Researcher: The target is dihydroneopterin triphosphate 2'-epimerase from Gammaproteobacteria: MSQPDAIIRIKNLRLRTFIGIKEEEIANRQDVVVNVAIHYPADKARDSEDINDALNYRTITKRIISHLENGRFSLLEKLTQDVLNIACEHHWVTYAEVEIDKLHALRYADSVSMTMSWRR

The starting antibody Fv, numbered sequentially along each chain, is: VH: EVQLQESGPSLVKPSQTLSLTCSVTGDSITQGQWSWIRKFPGNKLEYMGYIMPLGTTAYHPSLKSRISITRDTSKNQYYLQLNSVTTEDTATYYCARDYLDYWGQGTSVTVSS VL: DIVLTQSPATLSVTPGDSVSLSCRASQSVGRMLHWYQQKSHESPRLLIKYVSTLESGIPSRFSGSGSGTDFTLSINSVETEDFGMYFCQQSYSEVSTFGGGTKLEIK

Backbone model:
């Protein structure tokens, strides 16, 4: 029987970035909401209670924040893929999923979102 | 189906640079972890290093001063460069996809005068 | 560096025997331990990932167990196609390491 992976969730990370191709979107930052789920085997971290054996979600979050705040994006596909690549970079990661909401993309909807995932 | 194929010289002289290419079909190297592994005479395996989608690399500590793993995403290929080779670098070289579920067929490289 | 020590170096058996191959890590690797088979003139083949998860297409006579530092690959009723080299690998380290291998050969 396999032991299930632990799941780290970064929930409703609210950031501002440039996203879109219209002149106002190129000129002005927009609100986005980032949700990340990261799966990894946490057996050693659980047993040792040593932070060095645990996946560092603070570092992952800081890299996501930096990438979005310092970046400019035309398409949600690129933005979401970049965040997914950050989420997957640690060699312990077995699965990750990223959803990014573009909050003010449509007049009559709360958001448009893009979801991407990767499995090792 | 995912396939990996190594290519490059089978004979390299000491002090020269070994350059190998891994050609990948059936998957994109813009995702996942892409590795080089070698097997020495005597059946010893060494994980040499890998490259990630963001271009980040990690290398075996004993090789770090002379190894480089790079890629060309437009060709879906990634590369091994090993500088200043000696006869102790004689091995079969494999490229492989993350957690080593797909391997190339391997290419035998001899380092000899 | 996490050293993986495999024992025995060579295991001679008759088809039909059941065998166990050992892999011992110099420090805990949790469940990040994997097993490979390599037959003559072939590339390594992943058998078992994360200690006990059988890779698709691998016969059920193969099984894995252990945790932390002590791991075992078991083959129930060895078949003639099973002879070859067996390696363990840990993926806890940024750059993983392999054990020295166990040669499974016909008695």
């Amino acid at each position: 029987m396999s032991q299930p992976d632990a799941i780290i969730r970064i929930k409703n990370l609210r950031l501002r970035t440039f996203i879109g191709i219209k002149e106002e979107e190129i000129a002005n930052r927009q609100d986005v909401v980032v949700n990340v789920a990261i799966h990894y085997p946490a057996d050693k971290a659980r047993d040792s209670e040593d932070i060095n054996d645990a996946l560092n979600y603070r570092t992952i979050t800081k890299r996501i924040i930096s990438h979005l705040e310092n970046g400019r994006f035309s398409l949600l596909e690129k933005l979401t893929q970049d965040v997914l690549n950050i989420a997957c970079e640690h060699h312990w990661v077995t699965y990750a999923e990223v959803e990014i909401d573009k909050l003010h993309a449509l007049r009559y909807a709360d958001s448009v979102s893009m979801t991407m995932s990767w499995r090792r | 189906e995912v396939q990996l194929q190594e290519s490059g010289p089978s004979l390299v002289k000491p002090s020269q640079t070994l350059s190998l290419t891994c050609s990948v079909t059936g998957d994109s190297i813009t995702q996942g972890q892409w590795s080089w592994i070698r097997k020495f005479p005597g059946n010893k395996l060494e994980y040499m290093g890998y490259i990630m989608p963001l271009g980040t690399t990690a290398y075996h500590p004993s090789l770090k001063s002379r190894i480089s793993i790079t890629r060309d995403t437009s060709k879906n290929q990634y590369y091994l460069q090993l500088n200043s080779v000696t006869t102790e670098d004689t091995a079969t070289y494999y490229c492989a996809r993350d957690y080593l579920d797909y391997w190339g067929q391997g290419t035998s490289v001899t380092v000899s005068s | 560096d996490i050293v993986l020590t495999q024992s025995p170096a060579t295991l001679s058996v008759t088809p039909g025997d059941s065998v166990s191959l050992s892999c011992r890590a110099s420090q805990s690797v949790g469940r990040m331990l994997h097993w490979y088979q390599q037959k003559s003139h072939e590339s390594p083949r992943l058998l078992i990932k994360y200690v006990s998860t059988l890779e698709s297409g691998i016969p059920s006579r193969f099984s894995g167990s252990g945790s932390g530092t002590d791991f075992t690959l078991s083959i129930n009723s060895v078949e003639t196609e099973d002879f070859g080299m067996y390696f363990c690998q840990q993926s806890y380290s940024e750059v993983s390491t392999f054990g020295g291998g166990t040669k499974l050969e016909i008695k």

Modeller: All structures here are computed, so every effect on binding is a prediction rather than a measurement.

Researcher: What would you expect heavy-chain Q31->Y and L54->R to do to binding?

Modeller: Probably weaken it. In CDR-H1, Y31 keeps the hydrogen bond to target Q81 and adds packing. In CDR-H2, R54 still lies against the target helix at N85, I86 and E89 and forms a salt bridge with E89, but it also approaches target R63. That repulsion may outweigh the gain. The starting design remains the template.

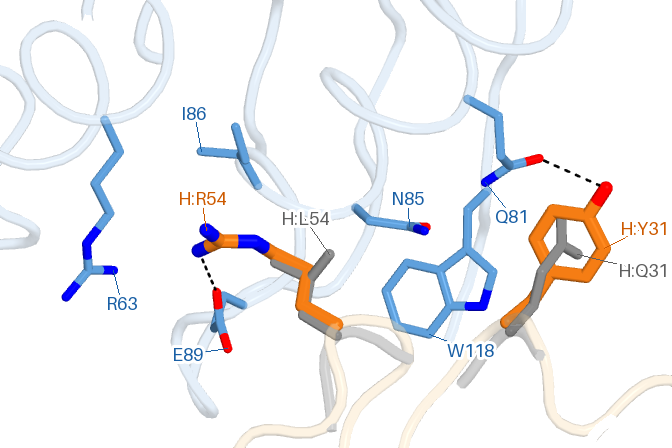
Heavy-chain L54->R and Q31->Y near target R63, Q81 and E89, with old side chains gray, new ones orange and target residues blue. Here and below, any dashes link polar atoms that lie close in one sampled model; the discussion ignores those that don't recur across predictions.

Researcher: Do heavy-chain M52->F and T56->K affect binding?

Modeller: They seem to: predicted binding improves. Both CDR-H2 positions still pack against target E89, although K56 loses threonine's hydrogen bond. Heavy-chain T30 gains a backbone hydrogen bond to target N85, and heavy-chain Q31 settles against target Q81 and W118. A rigid ring and a positive charge may suit this acidic spot, but neither swap is isolated. This mutant becomes the template.

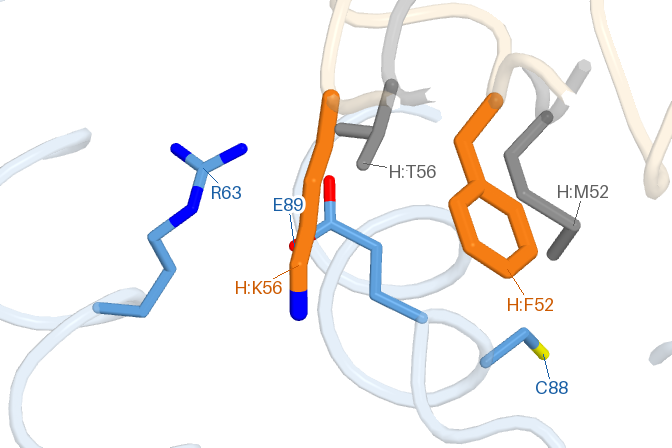
Heavy-chain M52->F and T56->K beside target R63, C88 and E89.

Researcher: Are heavy-chain L54->T and light-chain Y92->D expected to enhance or reduce affinity?

Modeller: Expected to do neither. T54 trades packing on target D82 for packing and a hydrogen bond at E89. In CDR-L3, D92 gives up tyrosine's packing on target K44 and W92 and its hydrogen bond to D53, gaining a salt bridge to K44 and a hydrogen bond to W92. The exchanges may balance, and the template stays.

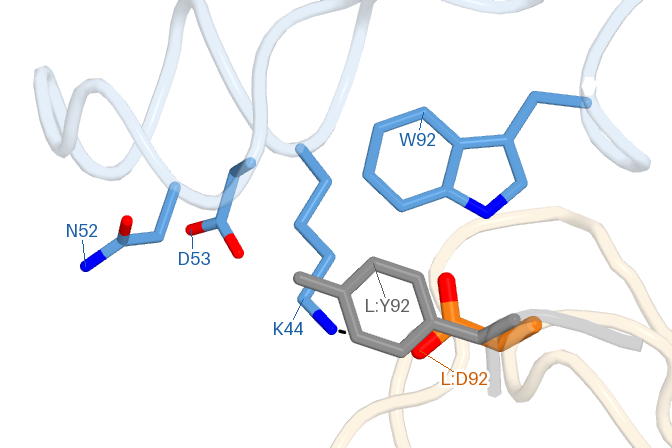
Light-chain Y92->D among target K44, D53 and W92.

Researcher: What would you anticipate from heavy-chain F52->L and L54->Y with light-chain R31->G and Y50->H?

Modeller: A predicted decline, with a shifted pose. L52 moves from target E89 to W118, and Y54 reaches target Q81. In CDR-L1, glycine removes arginine's salt bridges to target D5 and D43, while H50 in CDR-L2 keeps target P41 but loses T94. New CDR-H1 contacts around target W118 and R119 apparently do not compensate.

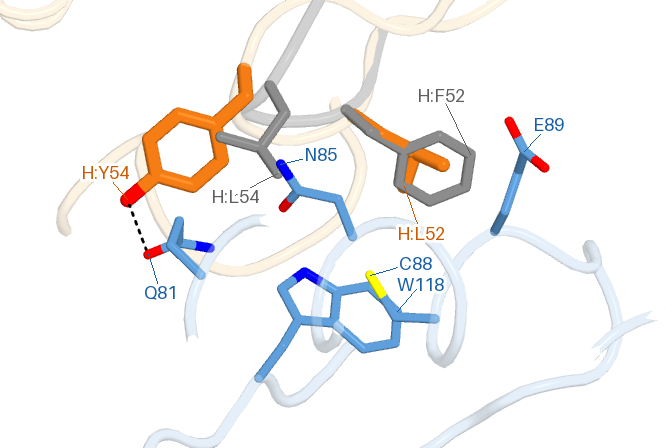
Heavy-chain L54->Y and F52->L near target Q81, E89 and W118, with the old binder laid onto the new pose.

Researcher: With heavy-chain G32->S and Y99->N plus light-chain Y50->D and S93->P, would binding get stronger?

Modeller: No, it is predicted to weaken sharply. N99 in CDR-H3 still packs on target R120, and P93 keeps its backbone bond to target H91. But D50 loses the ring's packing on target P41 and T94, S32 finds no stable partner, and CDR-H1 loses hydrogen bonds to target Q81 and N85. The damage may come from both chains.

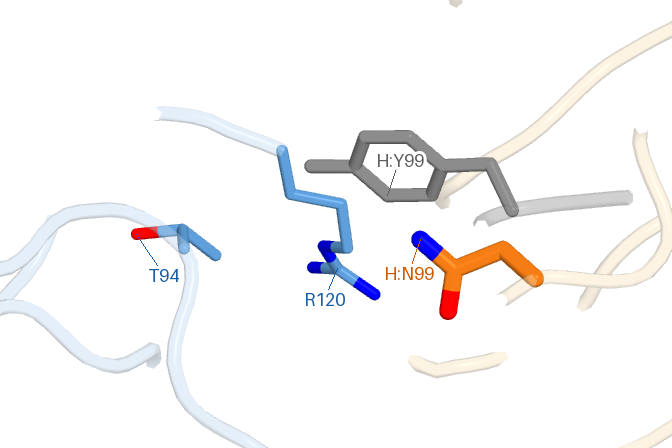
Heavy-chain Y99->N with target T94 and R120.

Researcher: Which way does binding move with heavy-chain P53->S and D98->E plus light-chain G30->P and S91->R?

Modeller: Steeply downward, in the prediction. S53 still packs on target N85, E98 only grazes target W118 to R120, and P30 gains packing on target K44. However, R91 puts a positive charge near target R120, and light-chain R31 loses its salt bridge to target D43. Those electrostatic costs are plausible causes.

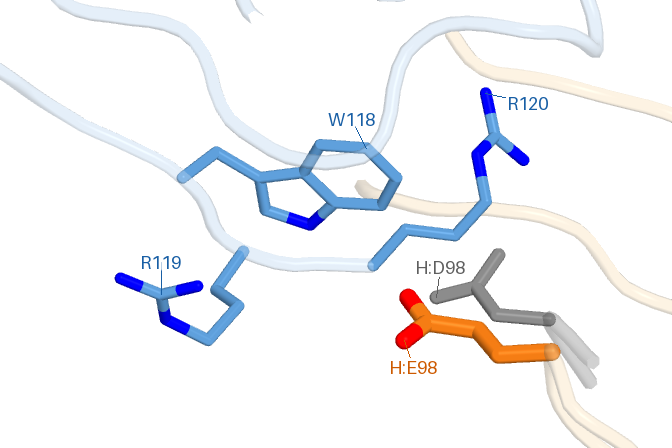
Heavy-chain D98->E near target W118, R119 and R120.

Researcher: What should heavy-chain G32->V and D98->Y do to binding strength?

Modeller: Probably weaken it greatly. Both positions make only glancing contact in the template; now V32 packs on target W118 and Y98 on target H91. Yet heavy-chain Q31 loses its packing on target Q81 and W118, and heavy-chain L54 leaves target N85. The added bulk may push neighbours out of place.

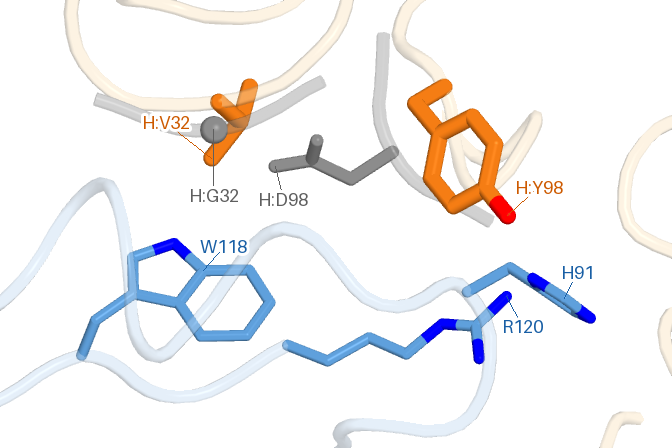
Heavy-chain D98->Y and G32->V with target H91, W118 and R120.

Researcher: Tell me whether heavy-chain Q31->N, L54->F and D98->M with light-chain M32->L affect binding.

Modeller: They seem to: modelled binding weakens markedly. The shorter N31 loses its hold on target Q81 and W118, F54 loses target I86, and heavy-chain K56 comes away from target E89. M98 gains packing on target W118, and L32 keeps target P41 and W92, so the visible losses lie in the heavy chain.

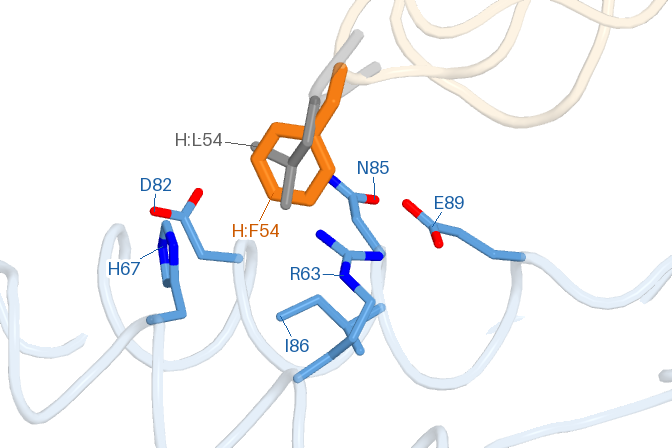
Heavy-chain L54->F beside target D82, N85 and I86.

Researcher: Is heavy-chain Q31->N with light-chain Y92->S likely to raise or lower affinity?

Modeller: It is expected to lower it. N31 touches target W118 but again misses Q81, perhaps for lack of reach. S92 keeps the backbone bonds to target H91 and W92, but loses tyrosine's contacts with target K44, D53 and W92 without the salt bridge that aspartate offers.

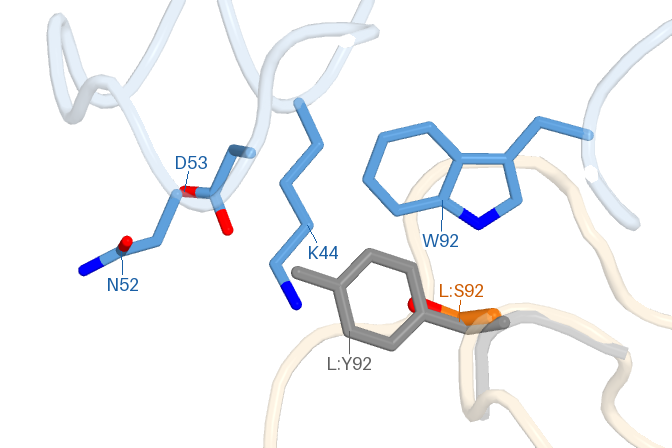
Light-chain Y92->S among target K44, D53 and W92.

Researcher: What outcome do you anticipate for heavy-chain Q31->D, G32->L and F52->V with light-chain S93->R?

Modeller: A large predicted decline. The mutant cannot be placed reliably on the target, so contacts cannot explain it. The swaps alter residues that meet target Q81, E89, H91 and W118 in the template, and any could contribute.

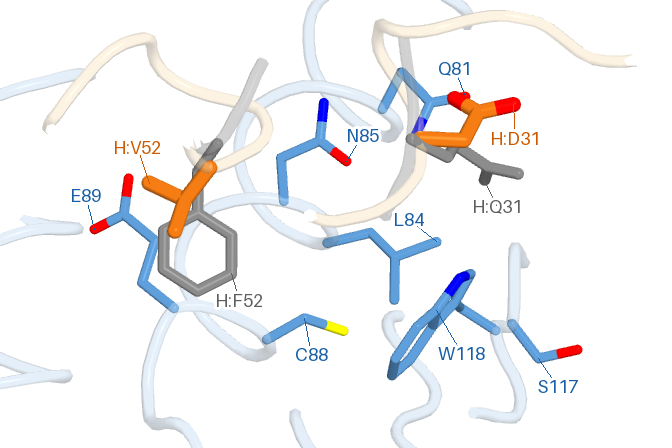
Heavy-chain Q31->D and F52->V near target Q81, E89 and W118, with the mutant laid onto the earlier pose.

Researcher: Would heavy-chain D98->G and Y99->Q with light-chain M32->F and Y92->D strengthen binding?

Modeller: Yes, it is predicted to get stronger. G98 removes a side chain that makes little contact, and Q99 keeps the packing on target R120. F32 offers an aromatic face to target P41 and W92, where methionine lay, while D92 again pairs with target K44 and hydrogen-bonds to W92. Better ring packing or less crowding could help, though the credit cannot be divided. This is the new template.

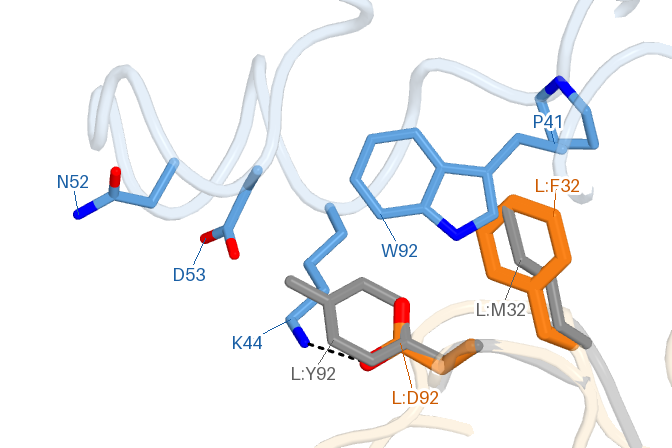
Light-chain Y92->D and M32->F with target P41, K44 and W92.

Researcher: In which direction do heavy-chain L54->V and light-chain S28->L take binding?

Modeller: Far downward, by prediction. V54 only skims the target helix, losing leucine's packing on D82, N85 and I86. L28 keeps the backbone bond to target K44. Farther off, heavy-chain Q33 loses its hydrogen bond to target R120. Valine resembles threonine in shape but has no hydroxyl for target E89, which may leave the lost packing uncompensated.

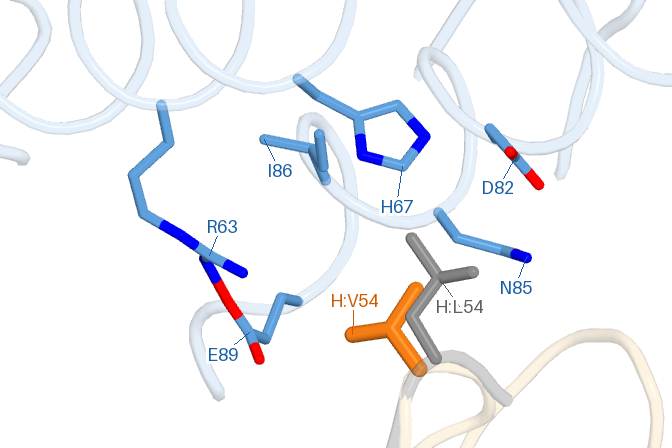
Heavy-chain L54->V near target R63, N85 and E89.

Researcher: What do you expect heavy-chain L54->T and light-chain L33->F to do?

Modeller: Probably nothing much. T54 again exchanges target D82 for a hydrogen bond to E89, and heavy-chain F52 gains packing on target N85 and C88, while light-chain S93 loses its backbone bond to target H91. Light-chain position 33 has no lasting target contact with either side chain. The template is unchanged.

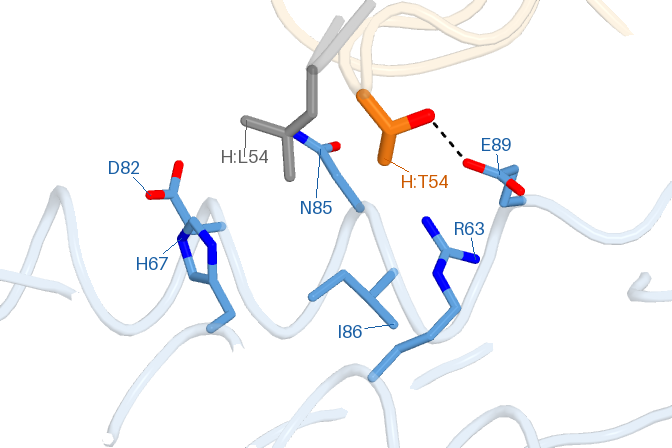
Heavy-chain L54->T beside target N85, I86 and E89.

Researcher: Does heavy-chain P53->A with L54->T affect binding?

Modeller: It seems to: computed binding improves. A53 packs on target N85 as proline does, and T54 and heavy-chain F52 make the same contacts as in the previous mutant. Removing proline's ring may let the loop settle around threonine, but the contacts do not show why this pairing does better. Both swaps enter the template.

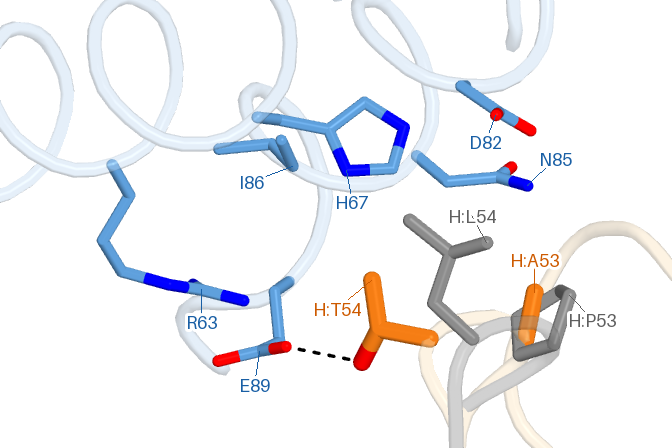
Heavy-chain L54->T and P53->A against target N85, I86 and E89.

Researcher: Should heavy-chain T54->S with light-chain R31->G, D92->A and S93->D enhance or reduce affinity?

Modeller: They are expected to reduce it greatly. S54 keeps the hydrogen bond to target E89 but, without threonine's methyl group, loses the helix packing. G31 gives up the salt bridges to target D5 and D43, and A92 the one to target K44. D93, like serine, hardly meets target H91. Losing that charge pairing probably matters.

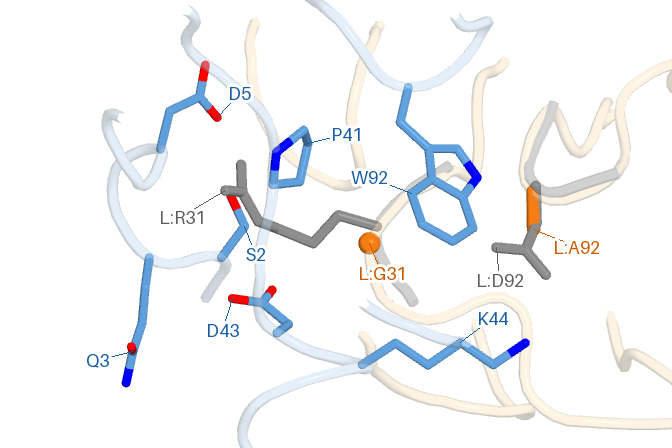
Light-chain R31->G and D92->A near target D5, D43, K44 and W92.

Researcher: What would you anticipate from heavy-chain F52->M, A53->P, K56->T and Q99->Y?

Modeller: A steep predicted decline. These all restore starting residues. M52 keeps target E89 but loses N85 and C88, and T56 trades packing on E89 for a hydrogen bond. P53 and Y99 retain contact with target N85 and R120 respectively, while heavy-chain T30 loses its bond to N85. This supports the template's residues as a group.

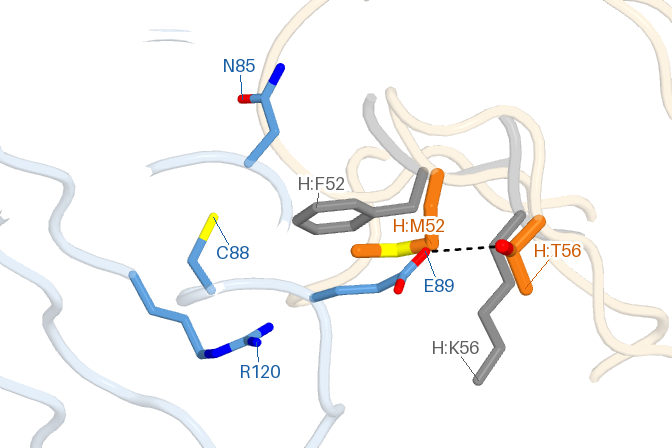
Heavy-chain F52->M and K56->T with target N85, C88 and E89.

Researcher: If the binder carries heavy-chain F52->Q and K56->R, does binding get stronger?

Modeller: No, it is predicted to become much weaker. Q52 hydrogen-bonds to the backbone of target E89 but loses the ring's packing on N85 and C88. R56 forms a salt bridge with E89 yet presses against target R63. As at heavy-chain 54, arginine seems to meet the neighbouring positive charge along with the acid.

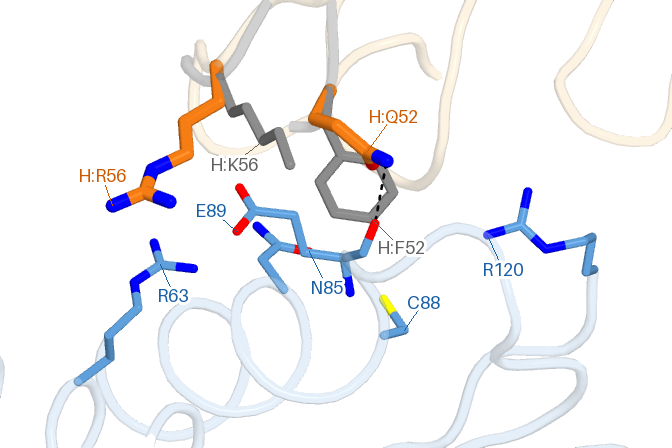
Heavy-chain F52->Q and K56->R near target R63, C88 and E89.

Researcher: Which way does binding go with heavy-chain F52->R and light-chain S28->D?

Modeller: Sharply downward, as modelled. R52 hydrogen-bonds to the backbone of target C88 and E89 but sits near target R120, and heavy-chain R97 now approaches target R119. Heavy-chain T30 and A53 lose target N85, and heavy-chain Q33 loses R120. D28 keeps the backbone bond to target K44, so repulsion and the missing ring are the likelier causes.

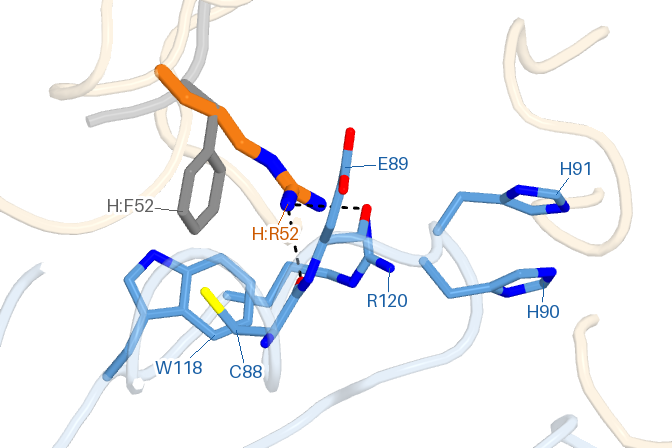
Heavy-chain F52->R near target C88, E89 and R120, with the old binder laid onto the new pose.

Researcher: Which design is best overall?

Modeller: The template with heavy-chain M52->F, P53->A, L54->T, T56->K, D98->G and Y99->Q and light-chain M32->F and Y92->D. It is predicted to bind far better than the start, with a confidently modelled interface: VH: EVQLQESGPSLVKPSQTLSLTCSVTGDSITQGQWSWIRKFPGNKLEYMGYIFATGKTAYHPSLKSRISITRDTSKNQYYLQLNSVTTEDTATYYCARGQLDYWGQGTSVTVSS VL: DIVLTQSPATLSVTPGDSVSLSCRASQSVGRFLHWYQQKSHESPRLLIKYVSTLESGIPSRFSGSGSGTDFTLSINSVETEDFGMYFCQQSDSEVSTFGGGTKLEIK

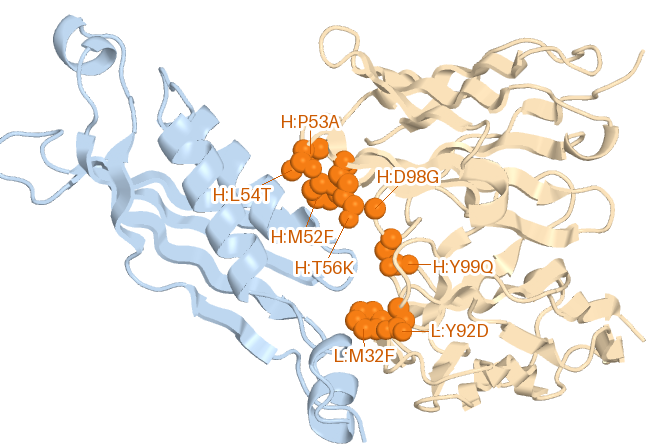
The whole final complex, with the target pale blue, the binder pale orange and side chains that differ from the start as orange spheres.

Researcher: What does this target want from a binder?

Modeller: Along the target helix from N85 to E89, the predictions favor an aromatic ring at heavy-chain 52, alanine at 53 paired with threonine at 54 for packing and hydrogen bonding, and lysine at 56. Heavy-chain T30, Q33 and Q99 hold target N85 and R120.

On the light chain, they favor R31 for target D5 and D43, D92 for target K44, and the rings of F32 and Y50 around target P41, W92 and T94. The backbone of light-chain 92 and 94 anchors target H91.

They disfavor arginine near target R63 or R120, replacing glycine at heavy-chain 32, large side chains at heavy-chain 98, and shortening heavy-chain Q31 or light-chain R31. Because the swaps come in groups, these preferences are inferences from combinations.